# Designing a nanobody against an iron-only hydrogenase system regulator

The target is the iron-only hydrogenase system regulator from an unclassified Anaerotignum, or possibly one domain of it.

Target sequence: MSQAAIISVILKNPQESQSAFNAIVSEYHSTIQGRMGIPYKKGTIALISLIIVAQIDTINEFVGKVRNIENVVVNANIAEDNIN

Starting nanobody, numbered sequentially along the chain rather than by an antibody scheme: EVQLLESGGGLVQPGGSLRLSCAASGRAFLIILMGWFRQAPGKGREFVATINRDDGSTYYGDSVKGRFTISRDNSKNTAYLQMNSLRAEDTAVYYCAATFVNINRVSNPELYPYWGQGTQVTVSS

In silico complex, binder last:
Amino acid sequence: MSQAAIISVILKNPQESQSAFNAIVSEYHSTIQGRMGIPYKKGTIALISLIIVAQIDTINEFVGKVRNIENVVVNANIAEDNIN
Amino acid sequence: EVQLLESGGGLVQPGGSLRLSCAASGRAFLIILMGWFRQAPGKGREFVATINRDDGSTYYGDSVKGRFTISRDNSKNTAYLQMNSLRAEDTAVYYCAATFVNINRVSNPELYPYWGQGTQVTVSS
């Protein structure tokens, strides 16, 4: 059963992590319903928000891969859990 | 990518105590919630307890609150369930479960993708 997740991502060093992050996003493109990102502090930090709809196993795989990148903070909350 | 192994189950008399352990291996540092569900014969999985590895927050099912204590050792990627004042209705297979995401409904087993194989706890005189 698919779940909706709201995911926040902070890249604390985008010069080193943006490419790896973008590769993961590309791998999971079919599950992403929305993405917004802005540079912060003159691009020394990137702030990213994602909405993903997938099975819980897939959401956990995505979060695990992103969290494994150096200098990345990720938080994922299940939106359907909050609605019910 | 993450494997969970329960231990510490066994046979105990009513009023007794047991301590369960769940050791996580692989990329265990990614776990945010680690906890326990149980399943008695002919019943669904019942939430027992879970602990947030980052902030230490604990959550308990109503049937075990006050009797069971969940704790963690992050250096060993291990959660412990201290079960005191055991009763016959605590008899079940106890499963360790884990997730990398924050969830509000911590008692919903569908939101935990990683599971151990289970350890039997039997409370009988």
């Amino acid at each position: 059963m698919s779940q909706a997740a709201i995911i926040s991502v902070i890249l604390k060093n985008p010069q080193e992590s943006q490419s790896a992050f973008n590769a993961i996003v590309s791998e999971y493109h079919s599950t992403i319903q929305g993405r917004m990102g802005i540079p912060y502090k003159k691009g020394t930090i990137a702030l990213i928000s994602l909405i993903i709809v997938a099975q819980i196993d897939t959401i956990n795989e995505f979060v695990g891969k992103v969290r494994n990148i150096e200098n990345v903070v990720v938080n994922a909350n299940i939106a359907e859990d909050n609605i019910n | 990518e993450v494997q969970l192994l329960e231990s510490g189950g066994g046979l105990v008399q009513p009023g007794g105590s047991l301590r369960l352990s769940c050791a996580a291996s692989g990329r265990a540092f990614l776990i945010i919630l680690m906890g326990w569900f149980r399943q008695a014969p002919g019943k669904g999985r019942e939430f027992v307890a879970t602990i947030n590895r980052d902030d230490g927050s604990t959550y308990y099912g109503d049937s075990v609150k006050g009797r069971f204590t969940i704790s963690r050792d992050n250096s060993k990627n291990t959660a412990y369930l201290q079960m005191n004042s055991l009763r016959a209705e605590d008899t079940a297979v106890y499963y360790c479960a884990a997730t990398f995401v924050n969830i509000n409904r911590v008692s919903n087993p569908e939101l935990y993708p990683y599971w151990g194989q289970g350890t039997q706890v039997t409370v009988s005189s």

All structures and outcomes here are computed predictions, and none has been tested in the laboratory.

## Candidate 1

What does Phe100→Tyr + Ser107→Asp, in the nanobody's CDR3, do to the starting design?

Prediction: The modelled interface improves, and this candidate becomes the current lead. The starting design has no reliable placement on the target, whereas this one settles against a helix. Tyr100 packs on the target's Asn60 and Gly64, and its backbone hydrogen-bonds to Asn60 and Arg67. Asp107 makes no lasting contact. That hints at a larger role for position 100, but neither substitution is tested alone.

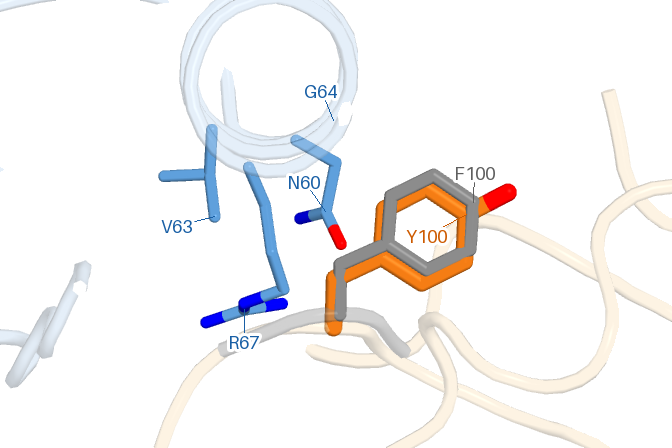
Phe100→Tyr near the target's Asn60, Val63, Gly64 and Arg67, with the old side chain gray, the new one orange and target residues blue. Throughout, dashed lines are the polar contacts of just the one model drawn; the discussion ignores those that don't recur across predictions.

## Candidate 2

How does the current lead respond to Tyr100→Leu + Asn104→Pro, both in CDR3?

Prediction: Predicted affinity rises, and both substitutions are carried forward. Leu100 gives up the packing on the target's Gly64 but still rests on Asn60 and keeps the backbone hydrogen bonds. Pro104 trades a backbone hydrogen bond to the target's Glu80 for packing on Ile78 and Glu80.

Elsewhere, the binder's Arg105 and Leu111 lose touch with Glu80, while its Asn102 gains a hydrogen bond to the backbone of the target's Ala76. Proline may stiffen the loop in a shape that suits this strand, though the credit belongs to the pair.

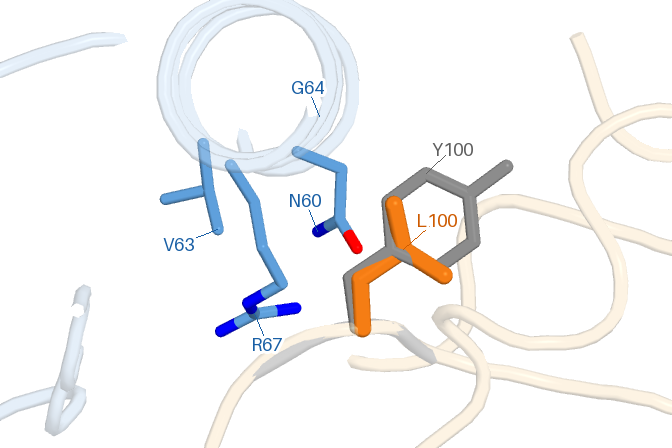
Tyr100→Leu beside the target's Asn60, Val63, Gly64 and Arg67.

## Candidate 3

What follows from Arg27→Asn in CDR1 + Asn102→Phe in CDR3?

Prediction: The pair is predicted to be strongly deleterious and is dropped. In the current lead, Arg27 hydrogen-bonds to the backbone of the target's Gly64. Asn102 pairs backbone to backbone with the target's Ala76 and Ile78, bonds to the Ala76 backbone through its side chain, and packs on Asn77. The candidate has no dependable binding position. Asparagine may be too short at 27, and a phenyl ring cannot replace the side-chain bond at 102, so either could be responsible.

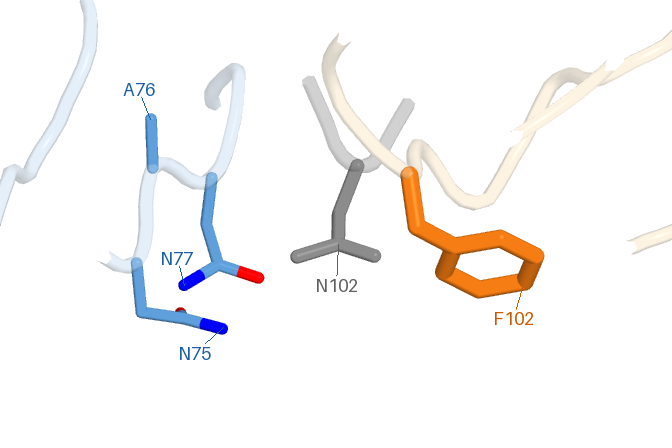
Asn102→Phe, laid onto the earlier design's pose, with the target's Asn75, Ala76 and Asn77.

## Candidate 4

What is the effect of Asn102→Ser by itself?

Prediction: Predicted affinity falls sharply, and Asn102 stays. The nanobody no longer settles in a reliable position. Serine could in principle make the same backbone bonds to the target's Ala76 and Ile78, so the side chain appears to matter. Its hydroxyl probably lacks the reach of the amide that bonds to Ala76.

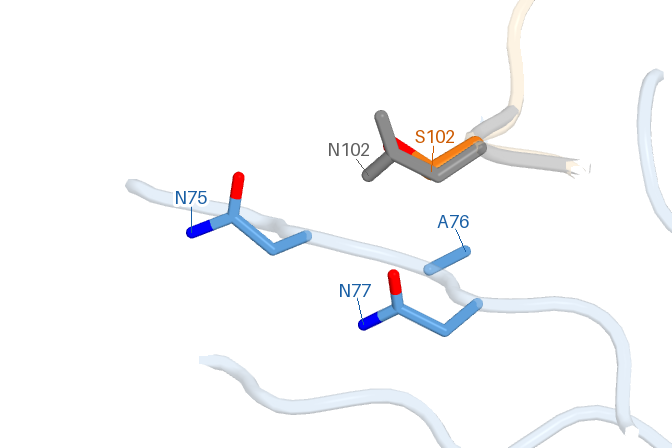
Asn102→Ser next to the target's Asn75, Ala76 and Asn77.

## Candidate 5

How does Ile103→Val + Tyr114→Gly, both in CDR3, compare with the current lead?

Prediction: The modelled interface deteriorates, and neither substitution is kept. Ile103 packs on the target's Ile78 and Tyr114 on its Asn60, but the candidate cannot be placed with confidence. Valine trims one packing surface and glycine removes the other. Both losses could contribute.

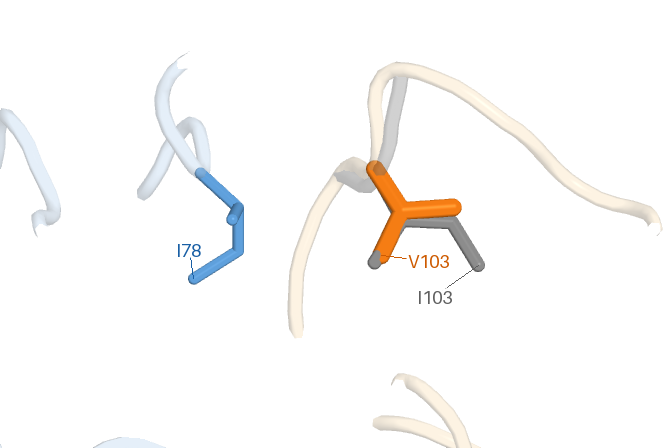
Ile103→Val beside the target's Ile78.

## Candidate 6

What happens with Arg27→Gly in CDR1 + Pro113→Asp in CDR3?

Prediction: Predicted affinity falls steeply, leaving the current lead in place. No convincing complex emerges. Glycine removes the side chain that bonds to the target's Gly64 backbone. Pro113 packs on the target's Asp57 and Asn60, and an aspartate there would put like charges close together. Both explanations are plausible, and this pair cannot separate them.

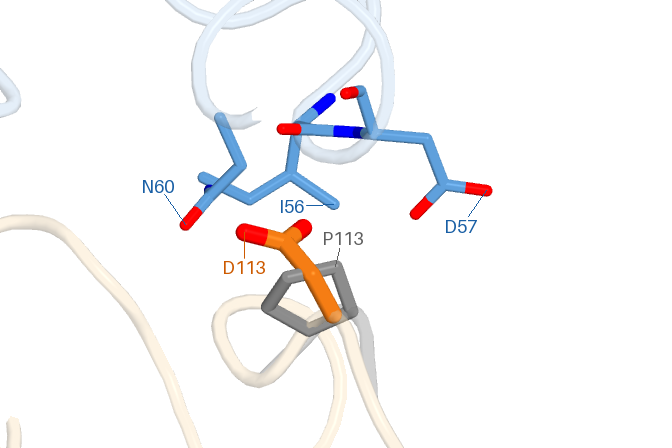
Pro113→Asp, laid onto the earlier design's pose, with the target's Ile56, Asp57 and Asn60.

## Candidate 7

What does Asn102→Asp do on its own?

Prediction: It is predicted to be strongly deleterious and is set aside. The binding position again becomes uncertain. Aspartate is nearly the same shape as asparagine, but it is charged and cannot donate a hydrogen bond to the backbone carbonyl of the target's Ala76. Taken with the serine and phenylalanine variants, this suggests that position 102 needs a donor of just the amide's reach.

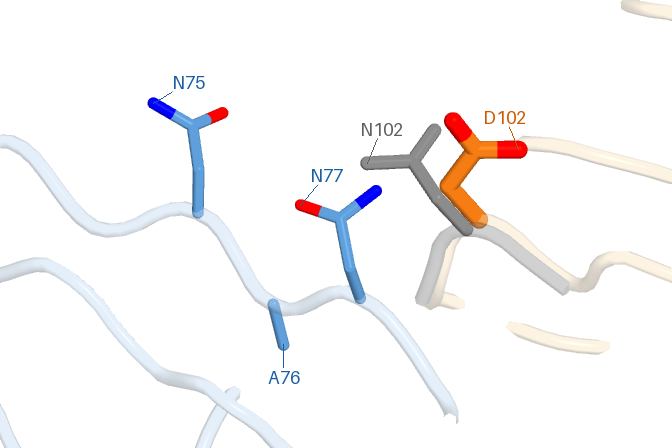
Asn102→Asp next to the target's Asn75, Ala76 and Asn77.

## Candidate 8

How does Leu30→Ser, in CDR1, affect the complex?

Prediction: The modelled interface improves greatly, making this the current lead. Leu30 packs on the target's Gly64 and Arg67, with a backbone hydrogen bond to Arg67. Ser30 keeps both interactions with Arg67 but leaves Gly64, and the binder's Arg27 now packs on the target's Gly64 and Lys65. The smaller, polar side chain may relieve crowding and let CDR1 sit more closely on the helix.

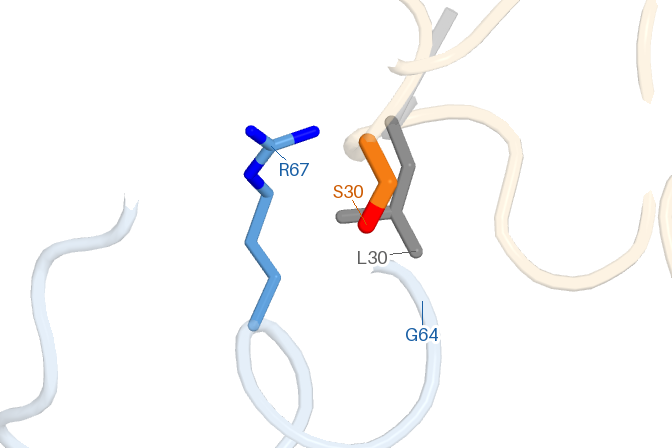
Leu30→Ser beside the target's Gly64 and Arg67.

## Candidate 9

What comes of Leu111→Gly + Tyr114→Arg in CDR3?

Prediction: Predicted affinity falls sharply, and the pair is discarded. Leu111 packs on the target's Gln3, whereas Gly111 only grazes Ile56. Arg114 exchanges the tyrosine's packing on the target's Asn60 for a salt bridge with Asp57, and the binder's Pro113 gains contact with Ile56. The new charge pair apparently does not make up for the lost packing, and glycine may also loosen the loop.

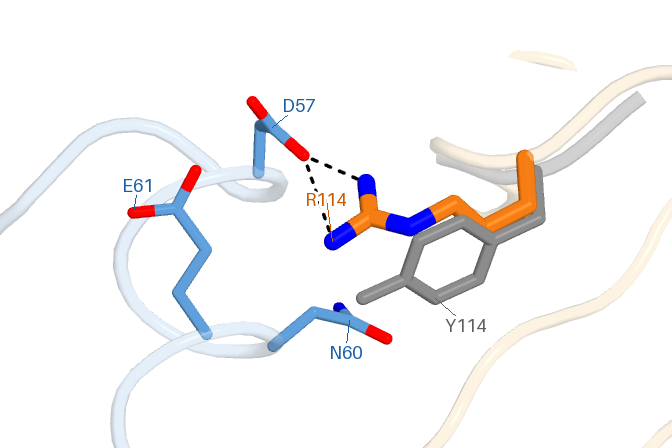
Tyr114→Arg near the target's Asp57, Asn60 and Glu61.

## Candidate 10

What does Leu111→Ile alone do to the current lead?

Prediction: The modelled interface deteriorates badly, so Leu111 remains. Isoleucine only brushes the target's Gln3 and Ile56, where leucine packs on Gln3. The two residues are equal in size and both hydrophobic, which points to shape: isoleucine branches nearer the backbone and may fit this part of the loop poorly.

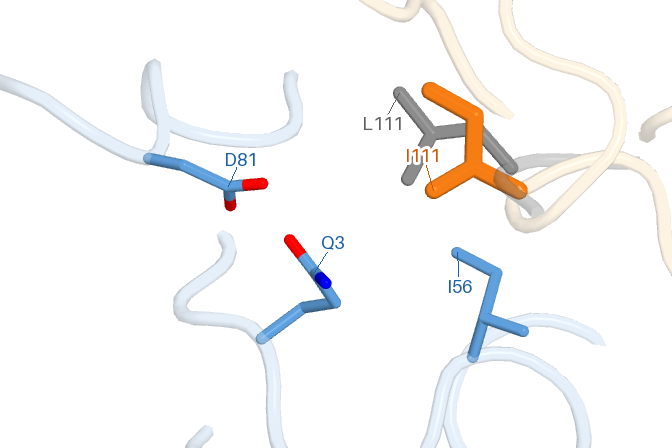
Leu111→Ile near the target's Gln3, Ile56 and Asp81.

## Candidate 11

How does the single substitution Tyr114→Asp fare?

Prediction: It is predicted to be deleterious and is not adopted. The packing on the target's Asn60 disappears, and Asp114 finds no stable partner. A short acidic side chain is probably a poor replacement for a broad ring, particularly near the target's Asp57 and Glu61.

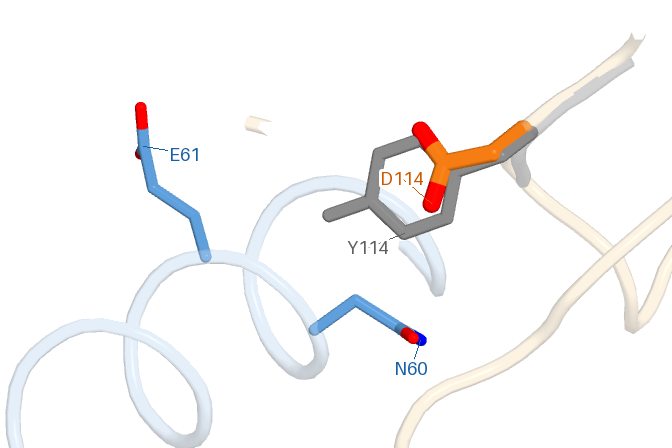
Tyr114→Asp beside the target's Asn60 and Glu61.

## Candidate 12

And what about the opposite charge, Tyr114→Lys?

Prediction: Predicted affinity falls, and the current lead keeps Tyr114. Lys114 holds no lasting contact with the target, although the binder's Pro113 picks up packing on the target's Ile56. Since both charges are unfavorable, their shared loss of the ring against Asn60 is a likelier cause than repulsion alone.

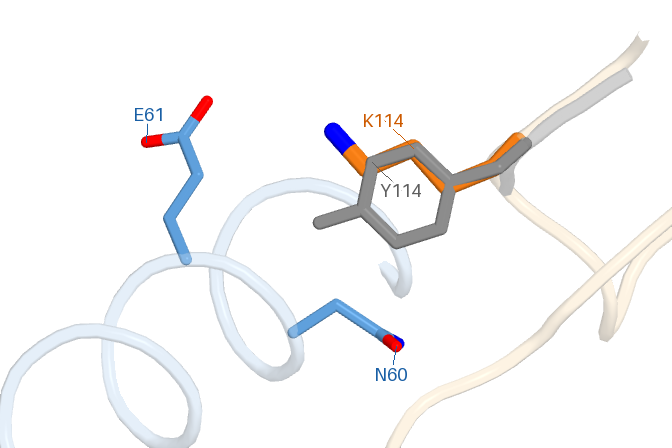
Tyr114→Lys beside the target's Asn60 and Glu61.

## Candidate 13

What is the result of Leu100→Trp + Pro113→Arg in CDR3?

Prediction: The modelled interface deteriorates severely, and both substitutions are dropped. Leu100 and Pro113 both pack on the target's Asn60, and with them replaced the nanobody has no well-defined position. Two larger side chains may crowd this helix, or the loop may need the proline's rigidity. Neither substitution can be blamed individually.

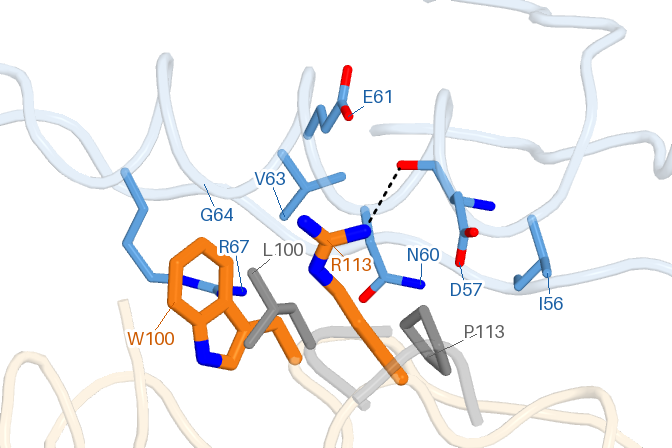
Leu100→Trp + Pro113→Arg with the target's Ile56, Asp57, Asn60, Glu61, Val63, Gly64 and Arg67.

## Candidate 14

How does Leu111→Ser compare with the current lead?

Prediction: This substitution is predicted to be deleterious, and it goes no further. Ser111 makes only glancing contact with the target's Gln3 and Ile56. Like glycine and isoleucine, it fails to reproduce leucine's packing on Gln3, which probably contributes to the loss. The contacts do not explain why serine costs less than isoleucine.

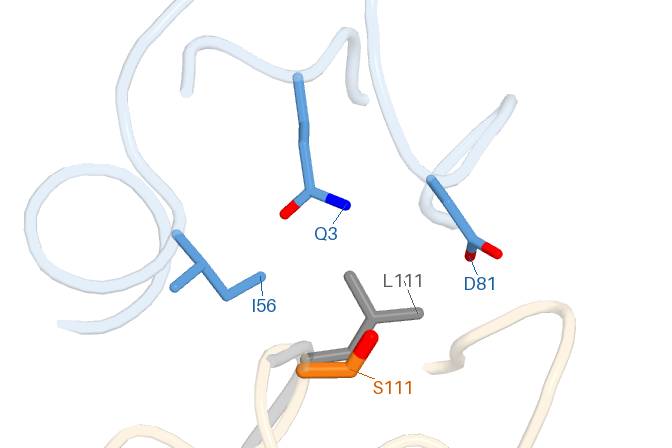
Leu111→Ser near the target's Gln3, Ile56 and Asp81.

## Candidate 15

What does Arg27→Leu in CDR1 + Thr99→Ile in CDR3 do?

Prediction: Predicted affinity falls steeply, and the current lead is unchanged. The candidate has no trustworthy placement. Arg27 bonds to the target's Gly64 backbone and packs on Gly64 and Lys65, while Thr99 bonds to the target's Asn60. Neither hydrophobic replacement can form a side-chain hydrogen bond, a likely cause at one or both positions.

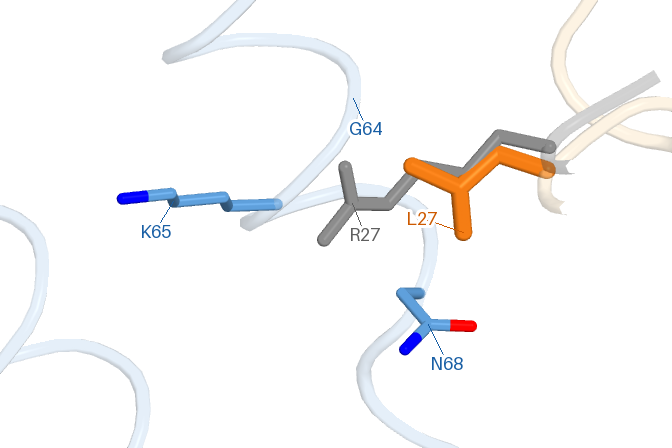
Arg27→Leu near the target's Gly64, Lys65 and Asn68.

## Candidate 16

What happens with Val101→Ile + Leu111→Ser in CDR3?

Prediction: The combination is predicted to be strongly deleterious and is not retained. Val101 packs on the target's Val63, Ala76 and Ile78. Ile101 keeps these contacts and extends to Ile56, Ile59 and Asn60, while Ser111 loses Gln3 and scarcely reaches Ile56. The loss exceeds that of Leu111→Ser alone, suggesting that isoleucine adds to the harm despite touching more. It may overfill the space between helix and strand.

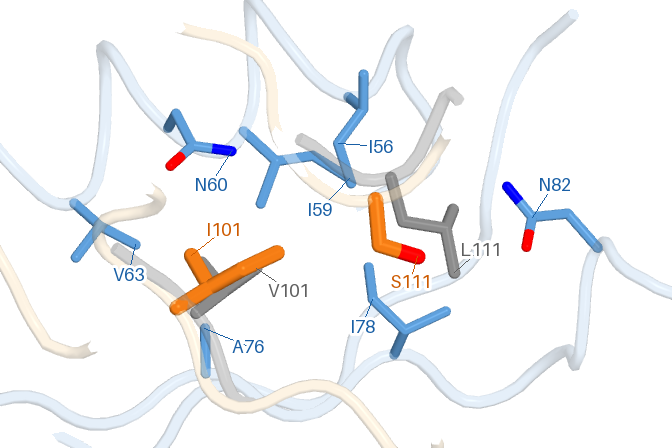
Val101→Ile + Leu111→Ser with the target's Ile56, Ile59, Asn60, Val63, Ala76, Ile78 and Asn82.

## Candidate 17

What is the effect of Leu100→Thr?

Prediction: The modelled interface deteriorates markedly, and Leu100 stays. Thr100 keeps the backbone hydrogen bonds to the target's Asn60 and Arg67 and adds bonds to the side chain and backbone of Asn60, but it no longer packs there. Polar groups must shed water to pair up, so these bonds may repay less than the packing that leucine and tyrosine both provide.

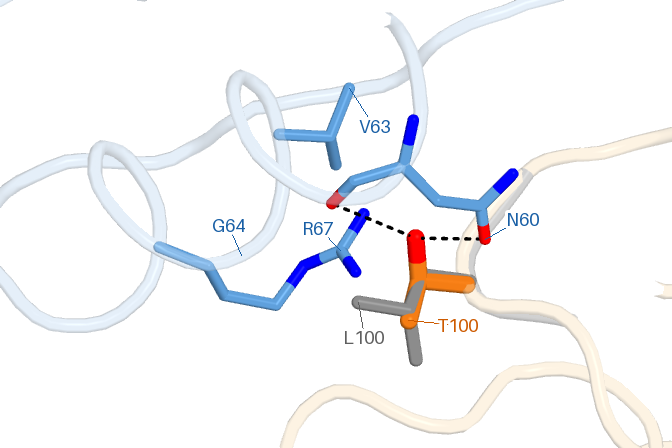
Leu100→Thr beside the target's Asn60, Val63, Gly64 and Arg67.

## The resulting design

The best design is candidate 8, which differs from the start by Leu30→Ser + Phe100→Leu + Asn104→Pro + Ser107→Asp. Its modelled interface is far better than the starting one, though it is predicted with only moderate confidence.

Final sequence: EVQLLESGGGLVQPGGSLRLSCAASGRAFSIILMGWFRQAPGKGREFVATINRDDGSTYYGDSVKGRFTISRDNSKNTAYLQMNSLRAEDTAVYYCAATLVNIPRVDNPELYPYWGQGTQVTVSS

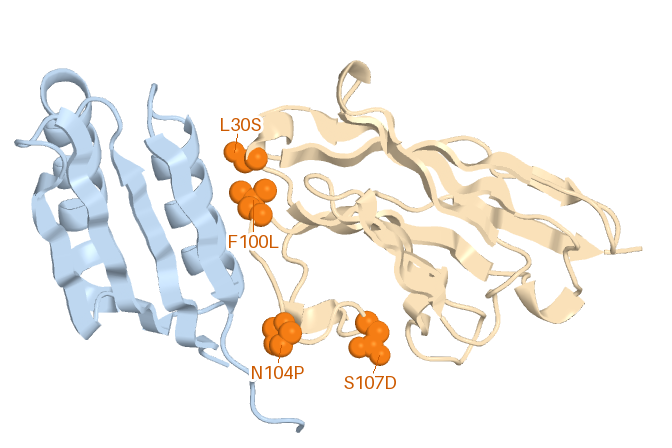
The whole final complex, with the target pale blue, the binder pale orange and side chains that differ from the start shown as orange spheres.

## What this target wants from a binder

The predictions favor a CDR3 that spans the target's Asn60 helix and the strand from Asn75 to Ile78. On the strand, the clearest preference is for the binder's Asn102, whose backbone pairs with Ala76 and Ile78 while its amide bonds to Asn75 and Ala76. Beside it, a compact Val101 fits against the target's Val63, Ala76 and Ile78, and the binder's Ile103 and Pro104 cover Ile78. Farther along, the binder's Asn108 bonds to the target's Asp81, and leucine is the favored shape at 111, against Gln3.

Around the target's Asn60, the predictions favor packing from Leu100, Pro113 and the ring of Tyr114, with a hydrogen bond from Thr99. In CDR1, they favor a small serine at 30 by the target's Arg67, with the long Arg27 lying over Gly64 and Lys65. The evidence for positions 27, 99, 101, 103, 104 and 113 comes only from paired substitutions and is less certain.

The models argue against serine or aspartate at 102, a charge of either sign at 114, isoleucine or serine at 111, and threonine at 100. Here, an added hydrogen bond, salt bridge or wider contact does not raise predicted affinity when well-fitted packing is lost along with it.